An isoleucine set in a glycine-rich loop is the landmark of this site on a lipocalin-like domain-containing protein from Flavobacterium. Nearby lie a face of β-strands and several loops bearing acidic side chains. The binder is a helical miniprotein of 82 residues. All structures and binding outcomes here come from computation, and none is measured.

Target: MKTLKFITLLFIAVSLWSCNDTEGAPSDGSEEVLLGTWKMTKAYGGISGTVYNIPQGEIVWTFNIQANTLTVVNNHNPDGFDGSLASGTYTYQIVDAVGESPCRKTLVIDGSDFGCFSRTDTGLTISQVHTDGLMLDFVE

Starting binder: MERLRRAFRRFARRYPQYRKIAENARKLVEFVLRVRGLDDSPENIIAAIRALLRIYRRRGREGSEGYRLLRAFLREYRRSLQ

This is the structural model for those sequences.
Amino acid sequence: MKTLKFITLLFIAVSLWSCNDTEGAPSDGSEEVLLGTWKMTKAYGGISGTVYNIPQGEIVWTFNIQANTLTVVNNHNPDGFDGSLASGTYTYQIVDAVGESPCRKTLVIDGSDFGCFSRTDTGLTISQVHTDGLMLDFVE
Amino acid sequence: MERLRRAFRRFARRYPQYRKIAENARKLVEFVLRVRGLDDSPENIIAAIRALLRIYRRRGREGSEGYRLLRAFLREYRRSLQ
């Protein structure tokens, strides 16, 4: 029986019974990454795109993962960043990425692909990396 | 991701023409690392940048300032490891 513990620790991340070593943080692409209320702080189109600084509270996204809905409150001046969703409630899905992408799962909101998503040190980022498109930064 | 931040700060000091977009580039490289569940080891930084360069090439964006920045950063970063 002693070799089974060794093999589990050395060769297989799956241990029958070592409970904490195989449970990492939720992987990126997990719905759990989106959970919460997020205040947009920046929006820009790729590396060389214009950076729009969004005053905190003007654009707020709230994900309800039980209902698969996104509620948006958008009071931002349309003369600034005009690429965000209007206020309302939207259905979202997490789907397999199409084509070449750094991520395996993307966020689709009301039929539009918003791309990869991940937690950062300061909040949440959603980015259309695979199309060199929009990048959205949020804080809690 | 402190290694990545230090590398981009050093790069932005040496290449003032890229200062306006360097933070956007750093965030994008960090984002690629995070969505892949990778740390910022030198090997992972290089691989993330190469992945982004491939995406730019497929999109026909080799003429973009972002592509030029990533090419210059990759060259300088690899030199710094020698």
């Amino acid at each position: 029986m002693k070799t089974l513990k060794f093999i589990t620790l050395l060769f297989i991340a799956v241990s029958l019974w070592s409970c904490n070593d195989t449970e990492g943080a939720p992987s990126d692409g997990s719905e759990e990454v989106l959970l919460g209320t997020w205040k947009m702080t920046k929006a820009y189109g790729g590396i060389s795109g214009t950076v729009y600084n969004i005053p905190q509270g003007e654009i707020v996204w709230t994900f309800n993962i039980q209902a698969n809905t996104l509620t948006v409150v958008n009071n931002h001046n349309p003369d600034g960043f005009d690429g965000s969703l209007a206020s309302g409630t939207y259905t979202y899905q997490i789907v397999d990425a199409v084509g070449e992408s750094p991520c395996r799962k993307t966020l689709v909101i009301d039929g539009s692909d918003f791309g990869c998503f991940s937690r950062t040190d300061t909040g949440l980022t959603i980015s259309q990396v695979h199309t060199d498109g929009l990048m959205l930064d949020f804080v809690e | 991701m402190e290694r990545l931040r230090r590398a981009f700060r050093r790069f932005a000091r040496r290449y003032p023409q890229y200062r306006k977009i360097a933070e956007n580039a750093r965030k994008l490289v960090e984002f690629v690392l995070r969505v892949r569940g990778l740390d910022d080891s030198p090997e992972n930084i290089i691989a993330a940048i190469r992945a982004l360069l491939r995406i730019y090439r497929r999109r026909g964006r080799e003429g973009s300032e972002g592509y030029r920045l990533l090419r210059a950063f990759l060259r300088e970063y690899r030199r710094s490891l020698q």

Binder helix 2 runs from the target's Ile47 across the strands to its Pro102, while helix 3 meets the target's Glu100 and Asp132. Each candidate makes two replacements in the incumbent, the best design so far, and they carry forward only if it takes that place.

## Candidate 1: positions 35 and 56

Valine 35 to proline and tyrosine 56 to arginine send computed binding far down. No reliable complex is predicted. In helix 2, Val35 rests against the target's Pro102 and Cys103; in helix 3, Tyr56 hydrogen-bonds to its Asp132. Proline lacks the amide hydrogen a helix needs and may distort helix 2, though losing the tyrosine could also matter.

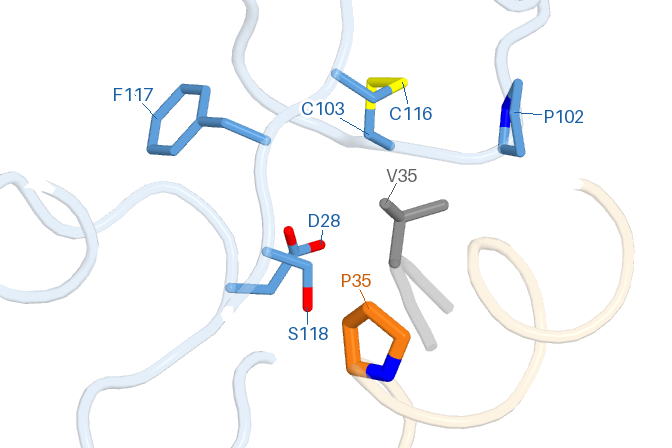
Valine 35 to proline near target Pro102 and Cys103, with the old side chain gray, the new one orange and target residues blue. These views use one predicted model apiece and draw its polar contacts as dashes; the description keeps to bonds found in a majority of the models.

## Candidate 2: positions 25 and 65

With alanine 25 to lysine and glutamate 65 to tyrosine, the design scores far below the incumbent. In helix 2, Lys25 trades alanine's contact with target Ile47 for a salt bridge to target Asp132, and the binder's Ile21 and Asn24 lose contacts with Ile47 too. Tyr65, in helix 4, finds no lasting partner. The long lysine may displace the isoleucine loop.

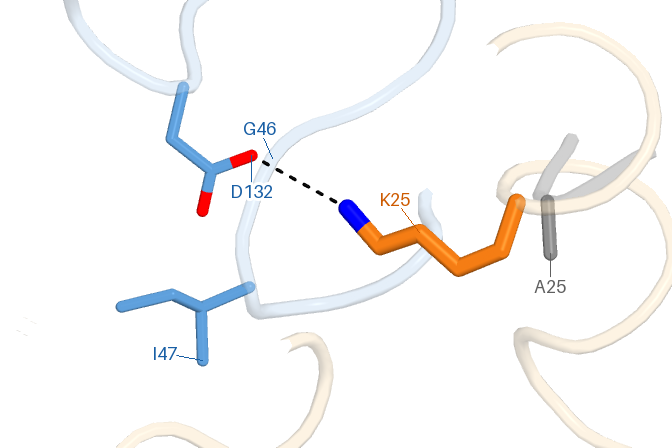
Alanine 25 to lysine, with target Gly46, Ile47 and Asp132.

## Candidate 3: positions 28 and 66

Computed binding goes down with leucine 28 to histidine and glycine 66 to methionine. In helix 2, His28 keeps the target's Val129 and reaches its Met135 and Gly45 backbone, but leaves Ile47, as do the binder's Ile21 and Asn24. Met66, in helix 4, makes no consistent contact. The polar ring or the added bulk could be unsettling the isoleucine's nonpolar surroundings.

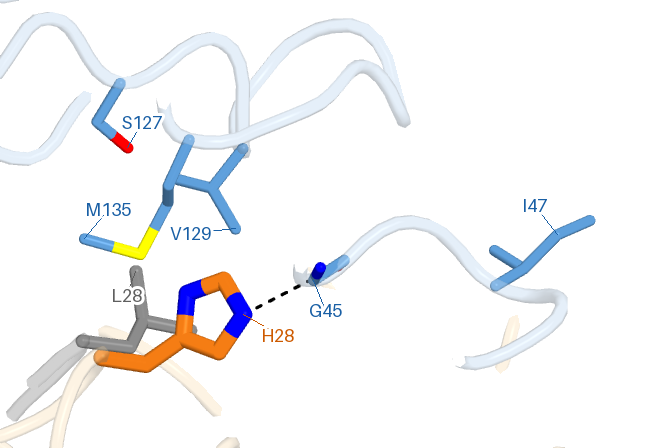
Leucine 28 to histidine, with target Gly45, Ile47, Val129 and Met135.

## Candidate 4: positions 52 and 54

Leucine 52 to phenylalanine and arginine 54 to leucine, both in helix 3, leave computed binding about level. Phe52 lies against the target's Val129, which leucine only grazes, while Leu54 gives up a salt bridge to its Glu100. Either both effects are small or they cancel.

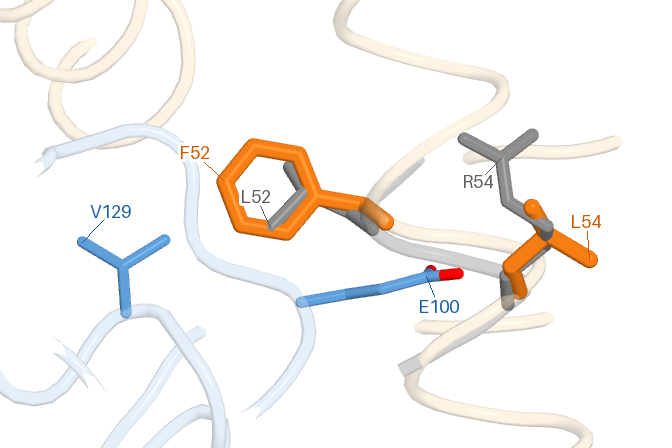
Leucine 52 to phenylalanine and arginine 54 to leucine, with target Glu100 and Val129.

## Candidate 5: positions 51 and 58

Alanine 51 to glutamine and arginine 58 to tyrosine, also in helix 3, score above the incumbent. Where alanine has no regular partner, Gln51 hydrogen-bonds to the target's Glu100 and Ser101 backbone and touches its Pro102. Tyr58 surrenders arginine's salt bridge to Glu100. Glutamine's reach and polar tip plausibly suit this loop, although the two replacements are not separated. This candidate becomes the incumbent.

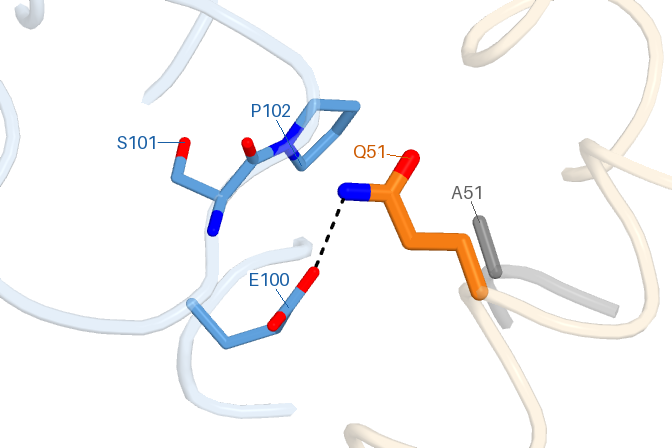
Alanine 51 to glutamine, with target Glu100, Ser101 and Pro102.

## Candidate 6: positions 25 and 31

After alanine 25 to leucine and phenylalanine 31 to asparagine, computed binding falls steeply. The prediction finds no dependable placement. Phe31, in helix 2, covers the target's strands, including Cys116, Phe117, Val129 and Met135. A small polar amide probably cannot replace that ring, and Leu25 may crowd target Ile47.

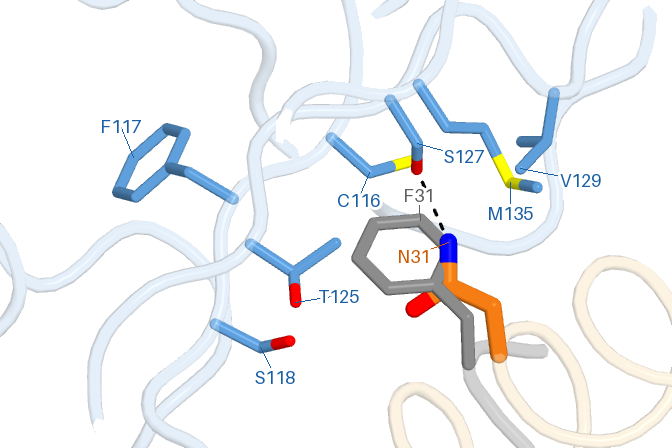
Phenylalanine 31 to asparagine, with target Cys116, Phe117, Val129 and Met135.

## Candidate 7: positions 52 and 54

Leucine 52 to isoleucine with arginine 54 to aspartate scores on a par with the incumbent. Neither new side chain holds a target contact. The salt bridge to target Glu100 disappears, along with the hydrogen bonds of binder Gln51. Since leucine at 54 is also tolerated, that bridge appears dispensable.

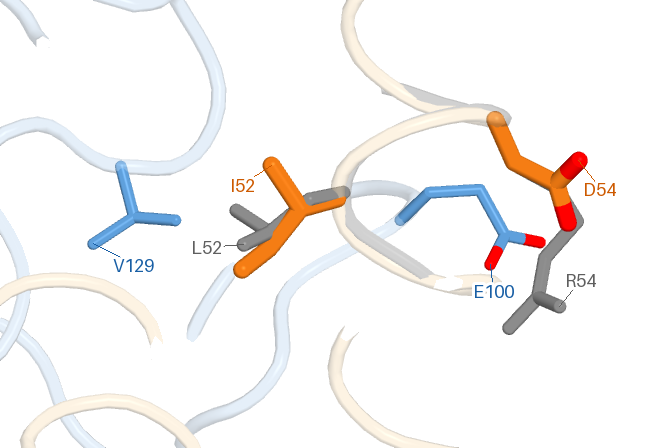
Leucine 52 to isoleucine and arginine 54 to aspartate, with target Glu100 and Val129.

## Candidate 8: positions 31 and 55

Phenylalanine 31 to tyrosine and isoleucine 55 to tyrosine score far below the incumbent. The complex can no longer be modelled with confidence. Tyr31 adds only a hydroxyl, but burying one without a partner is costly. Tyr55 may also be too large for the place where isoleucine meets the target's Glu100 and His130.

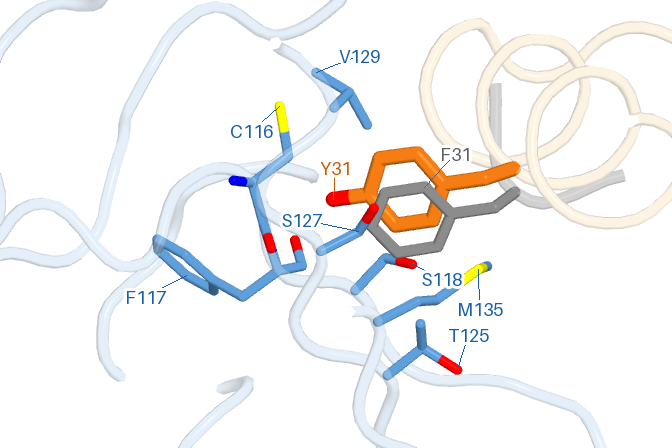
Phenylalanine 31 to tyrosine, with target Cys116, Ser127, Val129 and Met135.

## Candidate 9: positions 34 and 70

Arginine 34 to serine and leucine 70 to asparagine lower computed binding. In helix 2, Ser34 hydrogen-bonds to the target's Ser118 but loses arginine's contact with Thr120 and salt bridge to Asp121. In helix 4, Asn70 leaves target Ile47, as do the binder's Ile21 and Asn24. Both sides of the interface give something up, and either loss could be responsible.

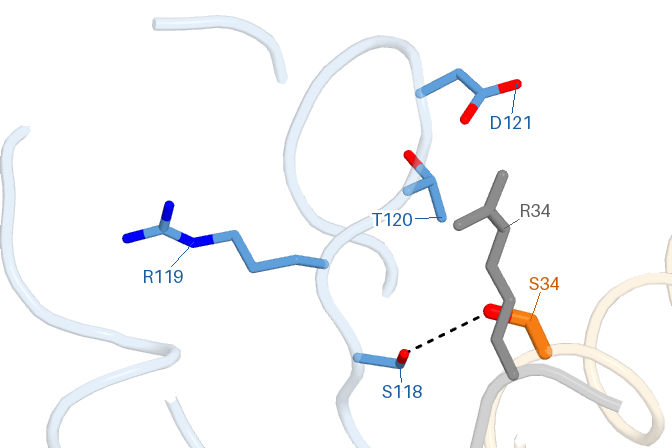
Arginine 34 to serine, with target Ser118, Thr120 and Asp121.

## Candidate 10: positions 31 and 59

Computed binding drops sharply with phenylalanine 31 to proline and arginine 59 to methionine. No trustworthy arrangement emerges. Proline removes the ring from the target's strands and probably disturbs helix 2. Any cost of changing Arg59, which lies against target Thr131 from helix 3, cannot be read separately.

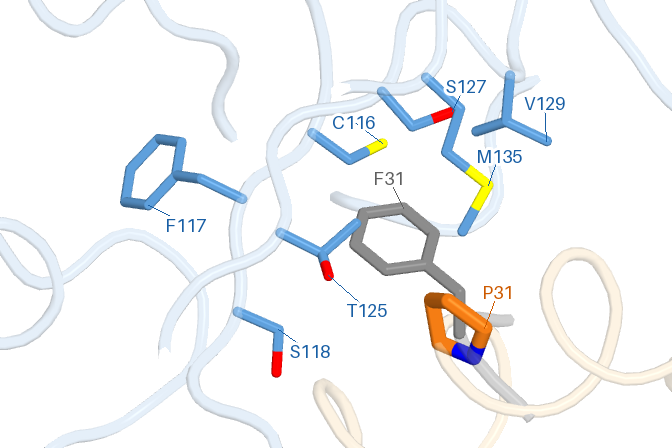
Phenylalanine 31 to proline, laid onto the incumbent's position, with target Cys116, Phe117, Val129 and Met135.

## Candidate 11: positions 36 and 51

Arginine 36 to leucine and glutamine 51 to methionine leave computed binding essentially unchanged. Both new side chains still touch the target's Pro102, but methionine cannot keep glutamine's hydrogen bonds. Those bonds thus seem optional, and covering the proline ring may be what a longer residue at 51 offers.

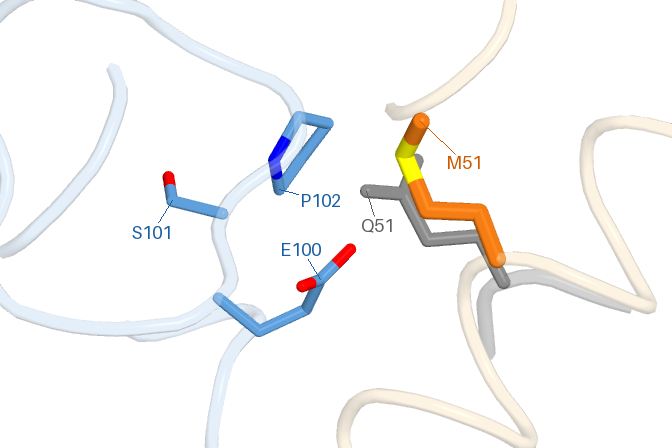
Glutamine 51 to methionine, with target Glu100, Ser101 and Pro102.

## Candidate 12: positions 31 and 35

The pairing of phenylalanine 31 to glutamate and valine 35 to tryptophan scores below the incumbent. Glu31 hydrogen-bonds to the target's Ser127 but brings negative charge close to its Asp137. Trp35 keeps target Pro102 and spreads onto Cys116, Ser127 and Val129. Its ring may partly stand in for the missing phenylalanine, which would explain the milder loss than in earlier candidates altering 31.

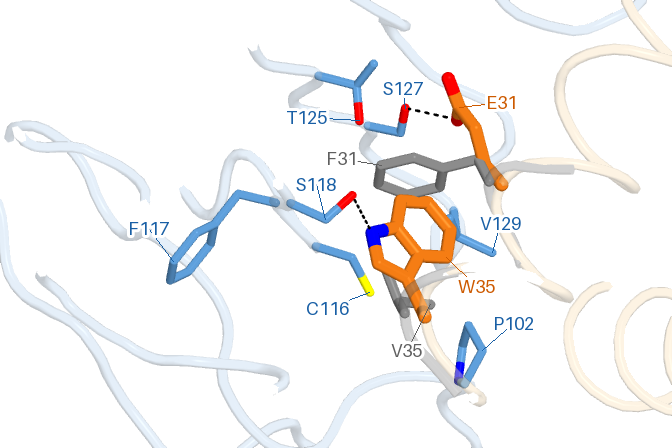
Phenylalanine 31 to glutamate and valine 35 to tryptophan, with target Pro102, Cys116, Ser127 and Val129.

## Candidate 13: positions 25 and 55

Alanine 25 to valine and isoleucine 55 to leucine bring computed binding down. Leu55 keeps the target's Glu100 but loses His130. Val25 loses target Ile47, and so do the binder's Ile21 and Asn24. Every larger residue tried at 25 accompanies a decline, suggesting a tight space, though none is tested alone.

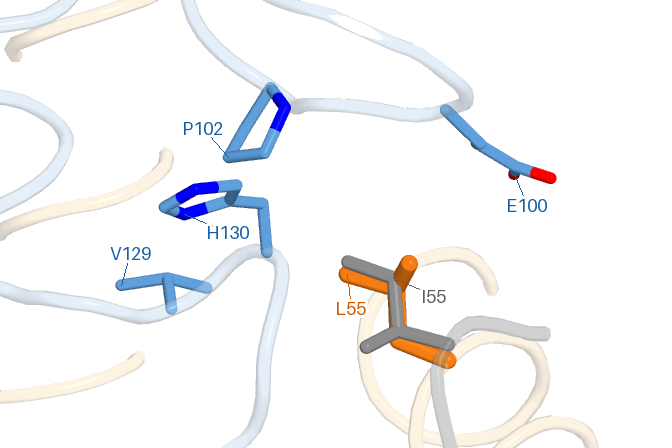
Isoleucine 55 to leucine, with target Glu100, Pro102, Val129 and His130.

## Candidate 14: positions 50 and 66

With arginine 50 to glutamate and glycine 66 to serine, computed binding goes up. Glycine only brushes the target's isoleucine loop, whereas Ser66 touches Ile47 and hydrogen-bonds to target Asp132, linking two loops with little added bulk. Position 50, in helix 3, has no stable target contact before or after. The contacts point to serine, but an indirect effect of glutamate remains possible. Both replacements pass into the new incumbent.

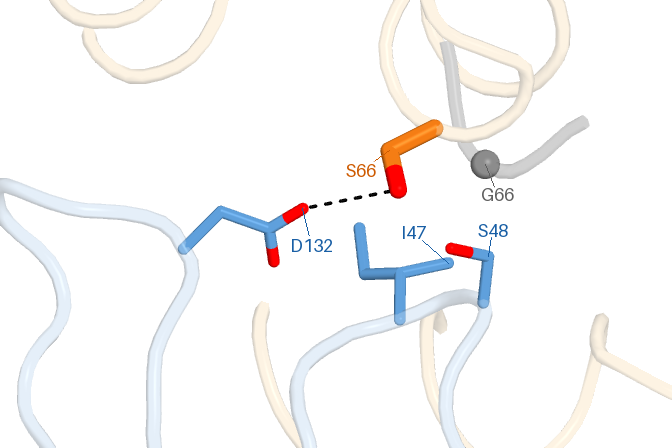
Glycine 66 to serine, with target Ile47, Ser48 and Asp132.

## Candidate 15: positions 59 and 66

Arginine 59 to threonine and serine 66 to asparagine score far below the incumbent. Thr59 loses arginine's hydrogen bond to the target's His130 backbone and its contact with Thr131. Asn66 holds neither of serine's partners, and the binder's Ile21 and Asn24 lose contacts with target Ile47. Threonine may be too short, and asparagine, like methionine earlier, too large.

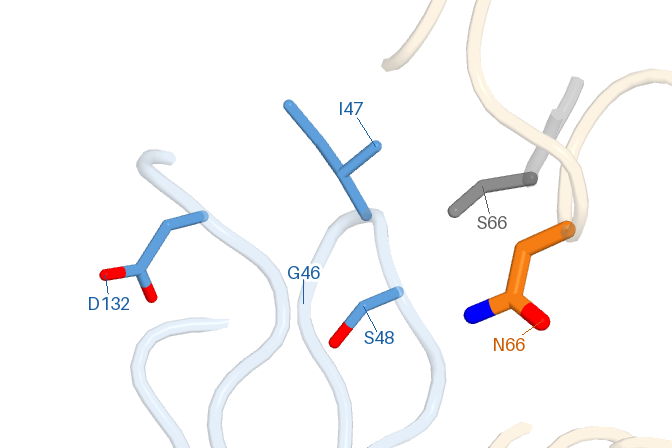
Serine 66 to asparagine, with target Ile47, Ser48 and Asp132.

## Candidate 16: positions 31 and 55

Phenylalanine 31 to tryptophan and isoleucine 55 to leucine take computed binding far down. The binder has no credible predicted placement. Leu55 accompanies a smaller decline in candidate 13, so suspicion falls on Trp31, whose double ring may not fit the target's strands around Val129 and Met135.

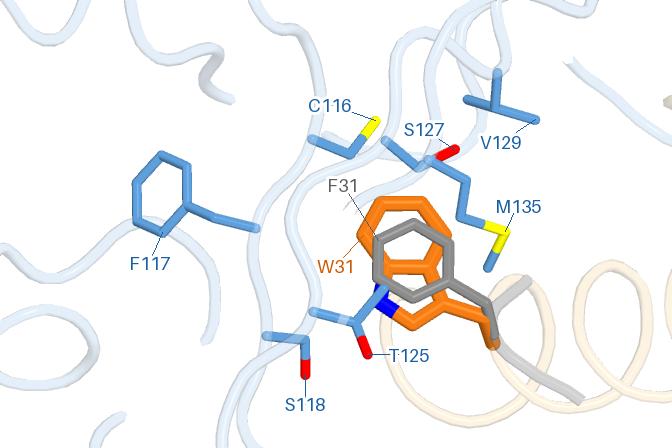
Phenylalanine 31 to tryptophan, with target Cys116, Phe117, Val129 and Met135.

## What the target asks of a binder

Candidate 14 is the best design overall, carrying Glu50, Gln51, Tyr58 and Ser66. It scores far above the start, with a confidently predicted interface.

Final binder: MERLRRAFRRFARRYPQYRKIAENARKLVEFVLRVRGLDDSPENIIAAIEQLLRIYRYRGREGSESYRLLRAFLREYRRSLQ

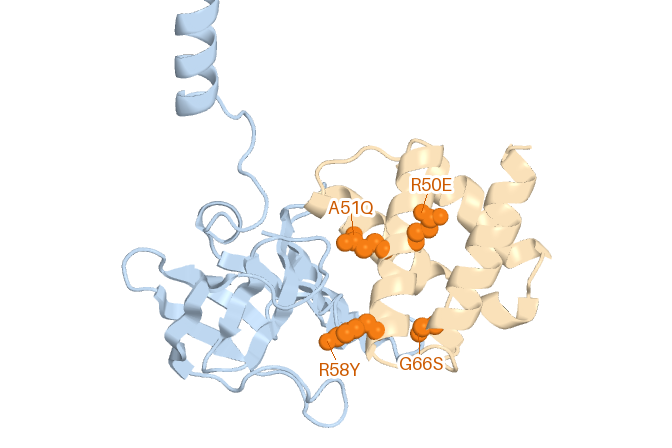
The final complex, with the target pale blue, the binder pale orange and side chains that differ from the start as orange spheres.

Because replacements come in pairs, preferences at single positions are inferences. The predictions favor phenylalanine at binder position 31, lying on the target's strands. They also favor enclosing target Ile47 with the binder's Ile21, Asn24, Leu28 and Leu70, a small alanine at 25, and a serine at 66 that also reaches target Asp132.

Around target Pro102, they favor binder Val35 and a longer side chain at 51, either glutamine or methionine. The binder's Arg34, Ile55, Tyr56 and Arg59 appear worth keeping against the neighboring loops, while positions 36, 52 and 54 tolerate the changes tried.

The predictions disfavor proline in helix 2, polar or larger residues at 31, and extra bulk at 25 or 66. Above all, they disfavor new polar contacts that come at the expense of the fit around the target's Ile47.